# Designing a Minibinder for a Rieske Domain

The target is a Rieske domain-containing protein from a Pelagibacterales bacterium, and the sequence shown may be just one domain of it.

Target sequence: MIKKKIGTINELDKNNQFSRWVNDHDILIYKHDNKIEAISNICPHFGGPIGYHEIKIVDNKPVFTCLWHNLQFCIKSGECTTHNNLKLRKYNVEVEDEAIFVYIN

Starting binder, 87 residues: DIADDLKELLKIFKEIVEAAKNGDKKETKKKKRRFIRVMHRIIYKLKRKYKELEDSGGSEEELEELAQLMKMIMYIHEQLMQILMQQ

This is the structural model for those sequences.
Amino acid sequence: MIKKKIGTINELDKNNQFSRWVNDHDILIYKHDNKIEAISNICPHFGGPIGYHEIKIVDNKPVFTCLWHNLQFCIKSGECTTHNNLKLRKYNVEVEDEAIFVYIN
Amino acid sequence: DIADDLKELLKIFKEIVEAAKNGDKKETKKKKRRFIRVMHRIIYKLKRKYKELEDSGGSEEELEELAQLMKMIMYIHEQLMQILMQQ
Repeated sequence: MIKKKIGTINELDKNNQFSRWVNDHDILIYKHDNKIEAISNICPHFGGPIGYHEIKIVDNKPVFTCLWHNLQFCIKSGECTTHNNLKLRKYNVEVEDEAIFVYIN
Repeated sequence: DIADDLKELLKIFKEIVEAAKNGDKKETKKKKRRFIRVMHRIIYKLKRKYKELEDSGGSEEELEELAQLMKMIMYIHEQLMQILMQQ
């Protein structure tokens, strides 16, 4: 596991989410329920961006919606709600002072 | 600028097709990742421009031009994926 700085708390305070490319990963950082989490920004279907749209609430469940084919992914588990076997990778996040770090292989 | 990014996207498209024809799976995977990176960069630039035009009262023709560019990016990527599926 490699620890990488990906952004700052200030970046989240403006929009509740941002994405950044780190090595071979495009990672979406987001804040929900006072927790900072990280998920892949690359849809496993065809590679469309996951964080293009803001988080949407569908049946009381917060989801990301892929721009390209509107596949929806649970923000907590990364599982696709409409297609079996599709899942977004979740990344471990650490906050130190004002900086946000992610752990990648 | 978006025009330069589009040139880079098409260059990478050609590089991926060539790597796949040569059976170079490692290079194909590496170049496909780069393709997605450039593609996302264009998509987010288009999103920002679209919002700026909406907020400034841009014409419907200008907004439609940005929407058509987005559709073209999606089409290019789907064409690439179809080519790679035939490999």

The site is mostly loops. It offers the aromatic rings of Phe46, Tyr52 and Trp68, the histidines His45 and His69, and a stretch from Gly47 to Pro49, with Trp21 and Asp26 on strands. The binder meets it with helices 2 and 3.

All structures and effects on binding described here are computed, and none is measured. Each step mutates the template, meaning the best design so far, and is judged against it.

## The helix faces over Trp21, Pro49 and Trp68

Step 1. What comes of changing the binder's arginine 37 to isoleucine, methionine 74 to isoleucine and glutamate 78 to aspartate?

Prediction: The combination is deleterious. In the template, Arg37 lies against the target's Trp21, Met74 against its Trp68, and Glu78 touches its Phe46 and hydrogen-bonds to its His69. The variant cannot be placed reliably. Each replacement is shorter, so lost reach is a possible cause.

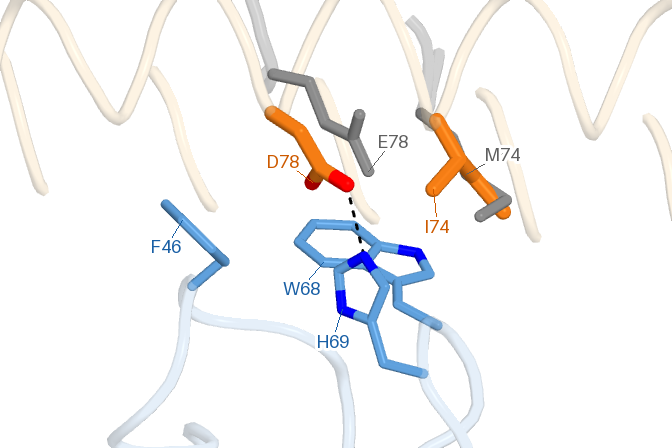
Glutamate 78 to aspartate and methionine 74 to isoleucine near the target's Phe46, Trp68 and His69, with old side chains gray, new ones orange and target residues blue. The close-ups each come from a single predicted structure, whose polar contacts are dashed; the text goes by what most predictions agree on, which may be fewer bonds.

Step 2. How does the binder fare with isoleucine 36 to tyrosine, arginine 37 to valine and isoleucine 73 to glutamine?

Prediction: These mutations are strongly harmful together. The original residues touch the target's Ile42, Trp21 and Trp68, respectively, and the variant has no dependable binding position. A bulky ring at 36 or a polar amide at 73 could disturb these hydrophobic contacts, but neither is tested alone.

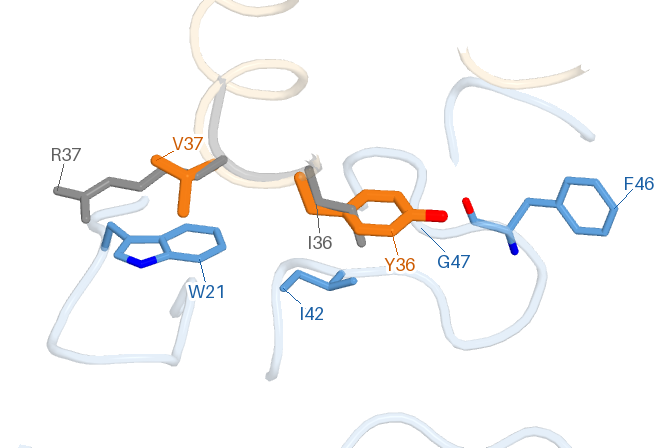
Isoleucine 36 to tyrosine and arginine 37 to valine, laid onto the template's pose near the target's Trp21, Ile42 and Phe46.

Step 3. What if the binder's tyrosine 44 is changed to glutamine?

Prediction: The mutation is neutral, and the template stays. Tyr44 rests against the target's Pro49 and Tyr52 and hydrogen-bonds to its Asn41 and Tyr52 backbone. Glutamine trades all this for a hydrogen bond to the target's Ser19, which suggests that a polar partner can stand in for the ring.

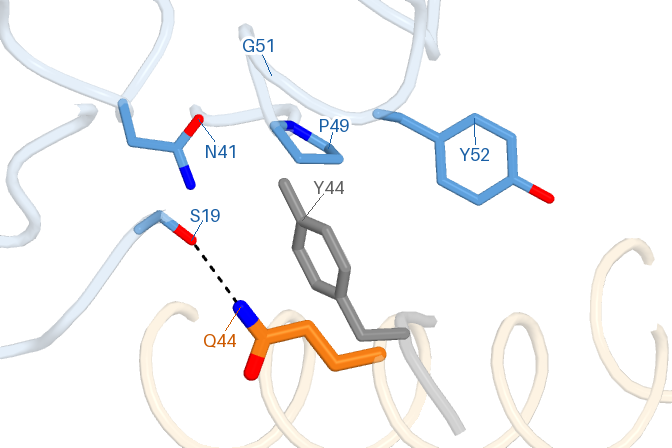
Tyrosine 44 to glutamine beside the target's Ser19, Asn41, Pro49 and Tyr52.

Step 4. What follows from arginine 37 to tryptophan, isoleucine 43 to methionine and tyrosine 44 to leucine?

Prediction: A deleterious effect is expected. The binder's Ile43 normally sits among the target's Pro49, Tyr52 and Trp68, but this variant's placement is uncertain. Leucine cannot hydrogen-bond as Tyr44 does, and tryptophan at 37 might crowd the target's Trp21.

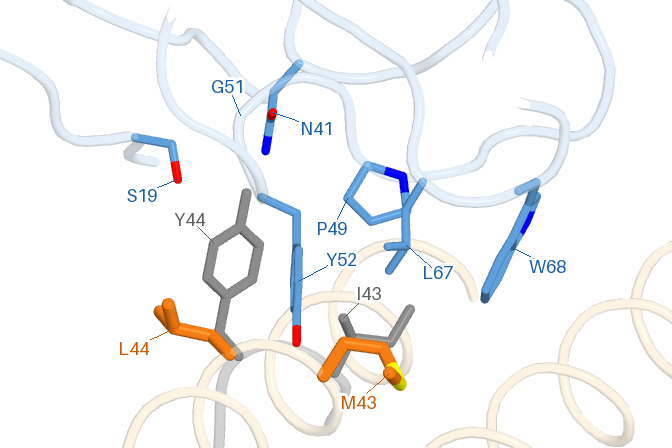
Isoleucine 43 to methionine and tyrosine 44 to leucine near the target's Pro49, Tyr52 and Trp68.

Step 5. How do methionine 39 to serine, tyrosine 44 to glutamine and lysine 49 to arginine act together?

Prediction: The set is harmless but brings no gain, so it is left behind. The binder's Ser39 gives up methionine's contact with the target's Trp68, and Gln44 again reaches the target's Ser19. Binder position 49 makes no lasting contact with either side chain.

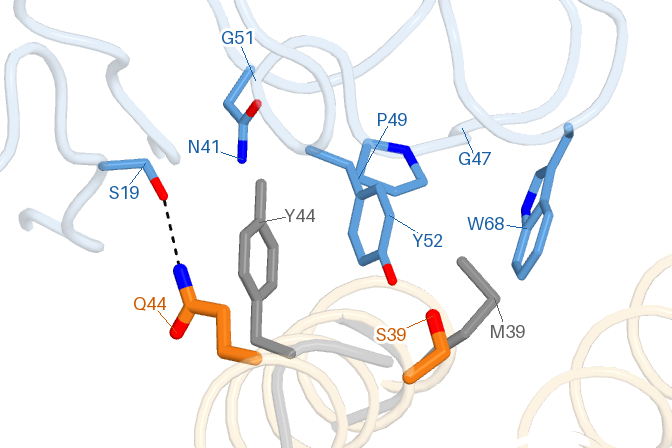
Tyrosine 44 to glutamine and methionine 39 to serine near the target's Ser19, Tyr52 and Trp68.

Step 6. What does changing the binder's histidine 40 to aspartate do?

Prediction: This single mutation is severely deleterious. His40 hydrogen-bonds to the target's Asp26 and Gly47 backbone while its ring lies against Ile42 and Pro49. With aspartate, no trustworthy complex emerges. A carboxylate normally cannot donate those bonds, and it would probably repel Asp26.

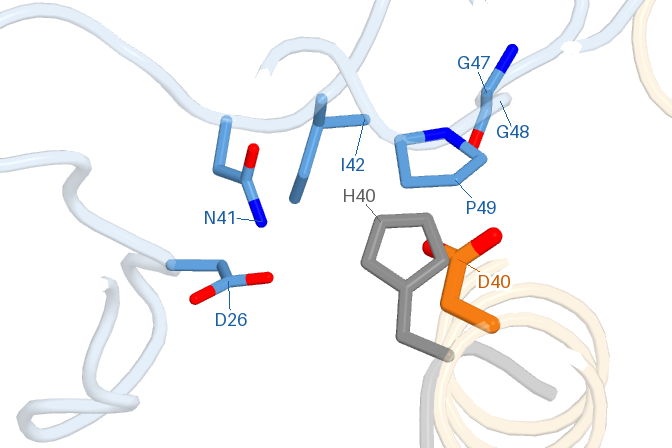
Histidine 40 to aspartate, laid onto the template's pose near the target's Asp26, Ile42, Gly47 and Pro49.

Step 7. What is the effect of alanine 20 to valine, isoleucine 43 to alanine and histidine 77 to valine?

Prediction: The trio is beneficial and becomes the template. Of isoleucine's three target partners, Ala43 keeps only Tyr52. Val77 loses histidine's hydrogen bond to the target's Phe46 backbone but touches both Phe46 and Trp68, while position 20, in helix 1, stays out of the interface.

The binder's Tyr44 also gains the target's Gly51, and its Met81 gains His69, though its Glu78 leaves Phe46. Smaller side chains may let the helices settle better, but the credit cannot be divided.

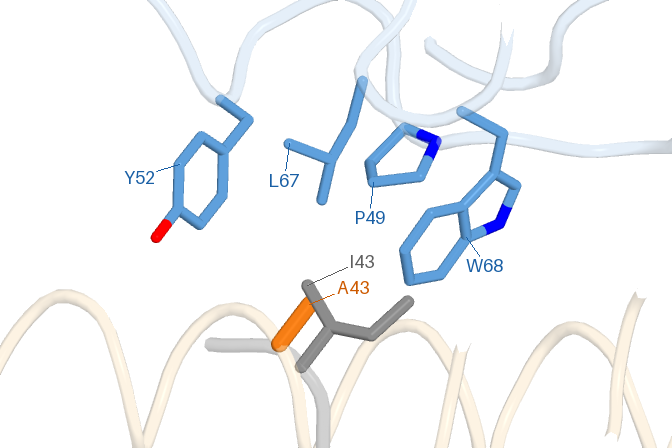
Isoleucine 43 to alanine among the target's Pro49, Tyr52, Leu67 and Trp68.

Step 8. What happens with the binder's methionine 39 to serine alone?

Prediction: A strongly helpful effect is expected, and Ser39 joins the template. Methionine leans on the target's Trp68, whereas serine only grazes it. The binder's His40 gains the target's Trp21, while its Arg33, Ile36 and Met70 each lose a contact.

These contacts do not explain so large a gain, though relief of crowding is plausible. The same mutation belonged to a neutral set in step 5, so its value seems to depend on the surrounding residues.

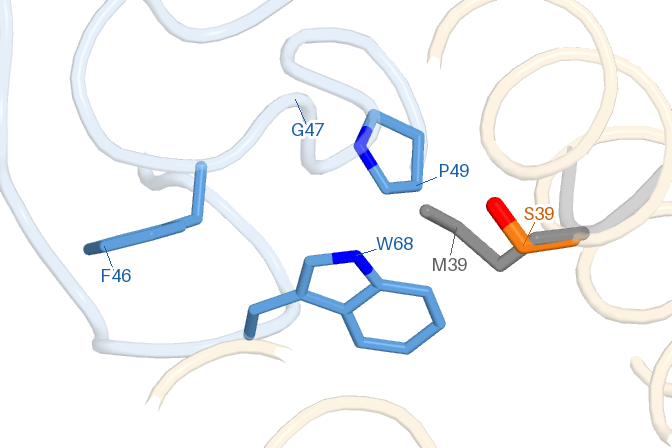
Methionine 39 to serine near the target's Phe46, Gly47, Pro49 and Trp68.

## Around Phe46 and His69

Step 9. How does the design respond to glutamate 78 to alanine, methionine 81 to arginine and methionine 85 to phenylalanine?

Prediction: The result is highly deleterious. The binder's Ala78 cannot keep glutamate's hydrogen bond to the target's His69. Arg81 still touches the target's Phe46 but also lets go of His69, and position 85 makes no stable contact before or after. Losing both links to His69 may be the problem.

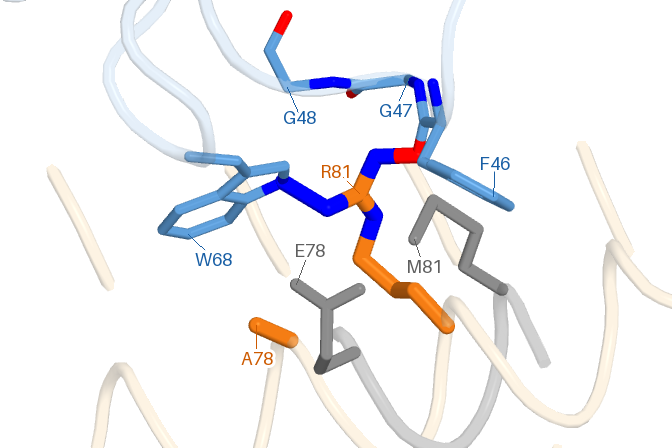
Methionine 81 to arginine and glutamate 78 to alanine near the target's Phe46 and Trp68, with the old binder laid onto the new pose.

Step 10. What about isoleucine 36 to valine, arginine 37 to glutamate and methionine 81 to tyrosine?

Prediction: The net effect is neutral, leaving the template as it is. The binder's Val36 keeps the target's Gly47 and adds Trp21. Glu37 stays against Trp21 but loses arginine's hydrogen bond to the target's Asn23 backbone and brings negative charge near Asp24. Tyr81 holds Phe46 and His69 and adds a hydrogen bond to the target's His45. Gains and losses may cancel.

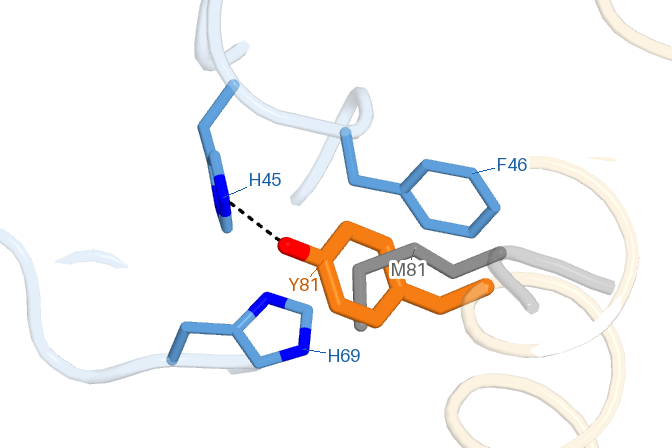
Methionine 81 to tyrosine beside the target's His45, Phe46 and His69.

Step 11. What results from lysine 32 to phenylalanine, methionine 74 to lysine and methionine 81 to histidine?

Prediction: Together they are helpful, and all are carried forward. The binder's Phe32 rests against the target's Phe46, which lysine only brushed. Lys74 keeps the target's Trp68 and adds Leu67, presumably through its long hydrocarbon stem. His81 retains Phe46 and His69 and adds a hydrogen bond to the latter. Any of these could contribute.

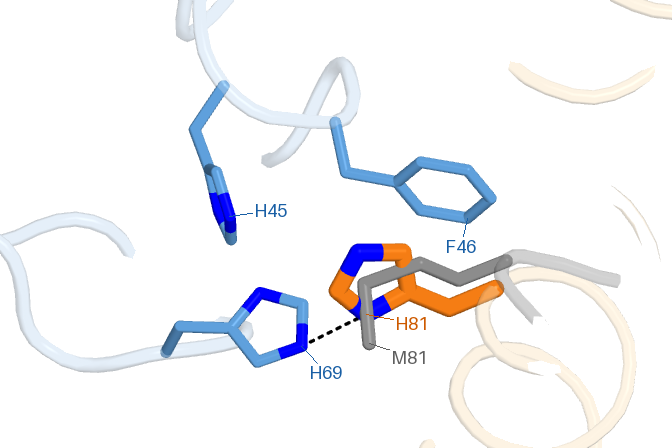
Methionine 81 to histidine beside the target's His45, Phe46 and His69.

Step 12. Where do serine 39 to alanine, alanine 43 to glutamate and histidine 81 to phenylalanine lead?

Prediction: This set is harmful. The binder shifts, and its Phe81 leaves the target's His69 to lie along Pro44 through Gly47. Glu43 trades the target's Tyr52 for a hydrogen bond to Trp68, while Ala39 loses serine's faint contact with that ring. The binder's His40 also loses its bond to the target's Asp26, which may outweigh the new contacts.

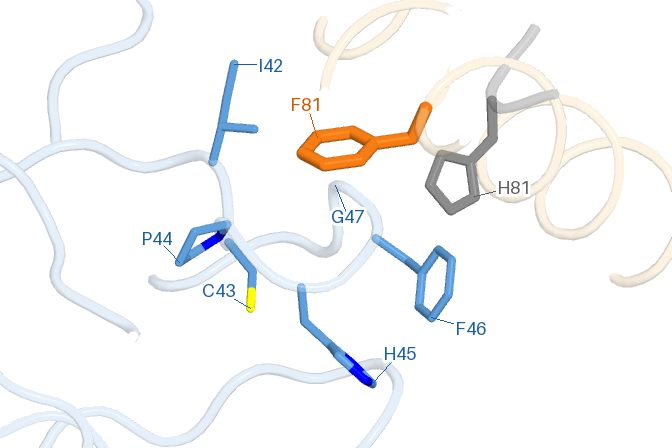
Histidine 81 to phenylalanine near the target's Pro44, His45, Phe46 and Gly47, with the old binder laid onto the new pose.

Step 13. What difference does the binder's glutamate 78 to aspartate make alone?

Prediction: The change is harmless, though no better, so Glu78 remains. The shorter acid still hydrogen-bonds to the target's His69. The binder's His81 loses its own bond to His69, suggesting that this second bond is dispensable here.

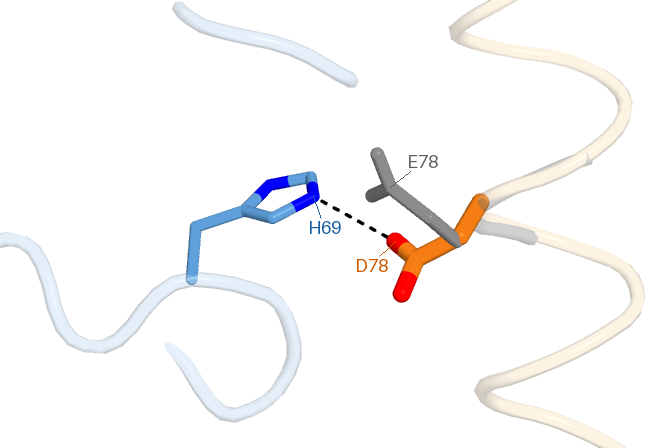
Glutamate 78 to aspartate beside the target's His69.

Step 14. What comes of phenylalanine 32 to leucine, isoleucine 36 to serine and leucine 80 to tyrosine?

Prediction: The three are deleterious as a group. The binder's Leu32 and Val77 both lose the target's Phe46. Ser36 exchanges isoleucine's contacts with the target's Trp21, Ile42 and Gly47 for a hydrogen bond to the Gly47 backbone. Tyr80 stays against Phe46 and adds a bond to its backbone. The new bonds apparently do not repay the lost hydrophobic contact.

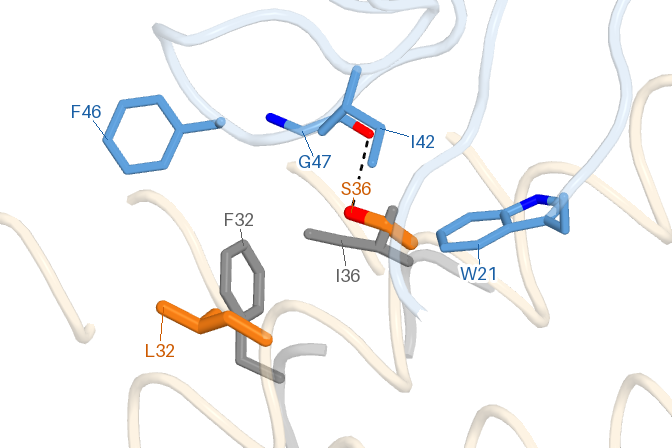
Isoleucine 36 to serine and phenylalanine 32 to leucine near the target's Trp21, Ile42, Phe46 and Gly47.

## Along helix 2, from Phe46 to Tyr52

Step 15. How do serine 39 to tryptophan, tyrosine 44 to methionine and lysine 47 to arginine fare?

Prediction: They are very harmful in combination. Despite its size, the binder's Trp39 only skims the target's Trp68. Met44 keeps tyrosine's nonpolar contacts but neither hydrogen bond. Arg47 keeps lysine's hold on the target's Tyr52 and adds a bond to the Gly51 backbone and a salt bridge to Glu54.

The binder's residues 32, 36 and 37 each lose a contact, so bulk at 39 may be unseating this end of the helix.

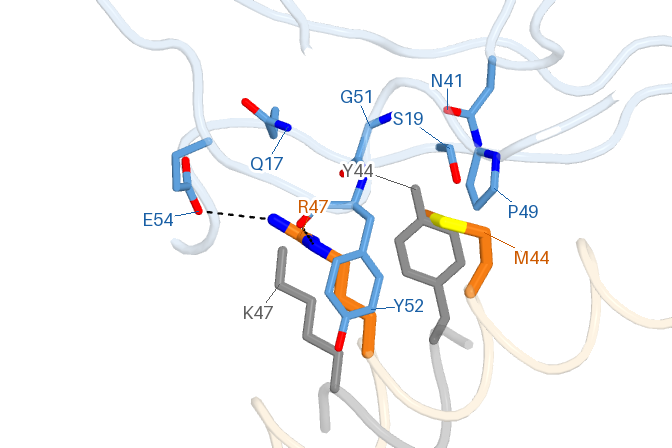
Tyrosine 44 to methionine and lysine 47 to arginine near the target's Asn41, Gly51, Tyr52 and Glu54.

Step 16. What if the binder's phenylalanine 32 is changed to glutamate?

Prediction: The swap is neutral, and the template keeps Phe32. Glutamate gives up the contact with the target's Phe46 at no evident cost. The gain in step 11 therefore more likely comes from position 74, position 81 or both.

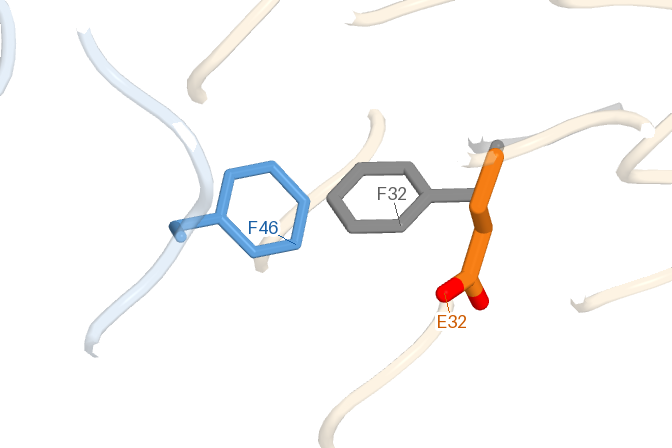
Phenylalanine 32 to glutamate beside the target's Phe46.

Step 17. What follows from arginine 37 to tryptophan, histidine 40 to tyrosine and lysine 47 to arginine?

Prediction: A severely harmful effect is expected. In the template, His40 nestles among the target's Trp21, Ile42, Gly48 and Pro49, with Arg37 and Lys47 hydrogen-bonding to the target backbone on either side. The variant cannot be positioned with any certainty. Tyrosine may be too large for histidine's niche, though the other mutations could share the blame.

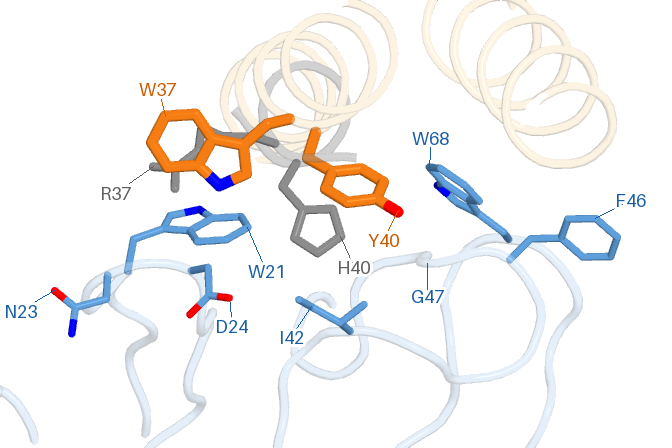
Histidine 40 to tyrosine and arginine 37 to tryptophan near the target's Trp21, Asn23, Ile42 and Gly47.

Step 18. What is the effect of phenylalanine 32 to tryptophan, alanine 43 to threonine and tyrosine 44 to isoleucine?

Prediction: The set is strongly deleterious. The binder's Trp32 touches the target's Ile42 instead of Phe46. Thr43 leaves the target's Tyr52 for Pro49, Leu67 and a hydrogen bond to Trp68, while Ile44 keeps only Tyr52 and forms no hydrogen bonds. As in step 12, enlarging position 43 coincides with the binder's His40 losing the target's Asp26, a possible common cause.

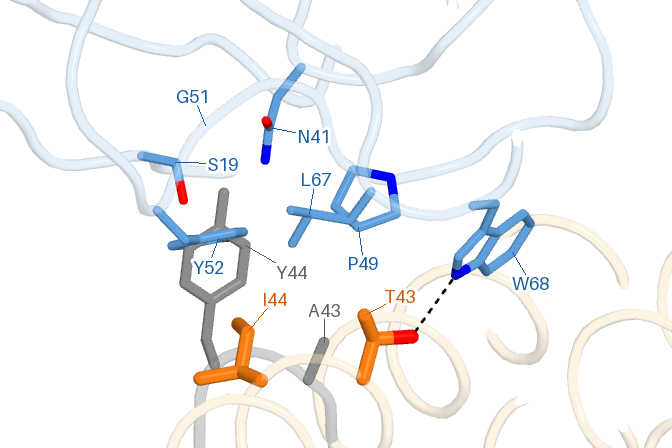
Tyrosine 44 to isoleucine and alanine 43 to threonine near the target's Pro49, Tyr52, Leu67 and Trp68.

## The whole interface

The best design combines steps 7, 8 and 11, carrying Val20, Phe32, Ser39, Ala43, Lys74, Val77 and His81. It is predicted to bind far better than the start, with a confidently modelled interface.

Final sequence: DIADDLKELLKIFKEIVEAVKNGDKKETKKKFRRFIRVSHRIAYKLKRKYKELEDSGGSEEELEELAQLMKMIKYIVEQLHQILMQQ

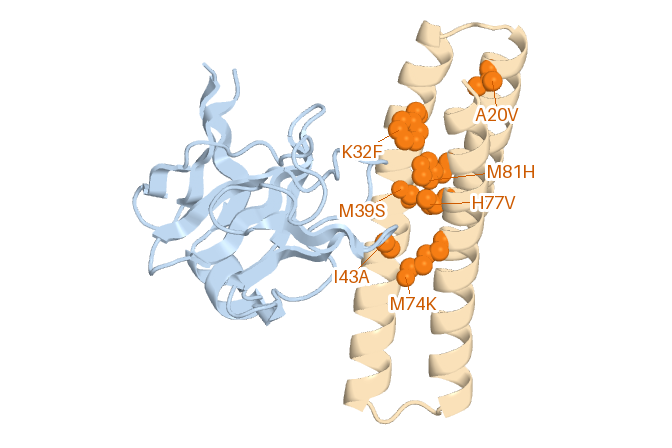
The final complex, with the target pale blue, the binder pale orange and side chains that differ from the start as orange spheres.

On helix 2, the predictions favor histidine at 40, bonded to the target's Asp26 and Gly47 backbone. Around it they favor small side chains at 39 and 43, isoleucine or valine at 36, and a hydrogen-bonding residue at 44. Arg37 and Lys47 add bonds to the target backbone, while position 32 appears forgiving.

On helix 3, the favored design covers the target's Leu67 and Trp68 with Met70, Ile73 and Lys74, and its Phe46 with Val77, Leu80, His81 and Leu84. The target's His69 is best served by an acid at 78 and a residue at 81 that stays in touch with it.

The clearest predicted change to avoid is aspartate at 40. Bulk at 39 or 40, larger polar residues at 43, purely hydrophobic residues at 44 and loss of the His69 contacts also look unfavorable, although that evidence comes from combined mutations.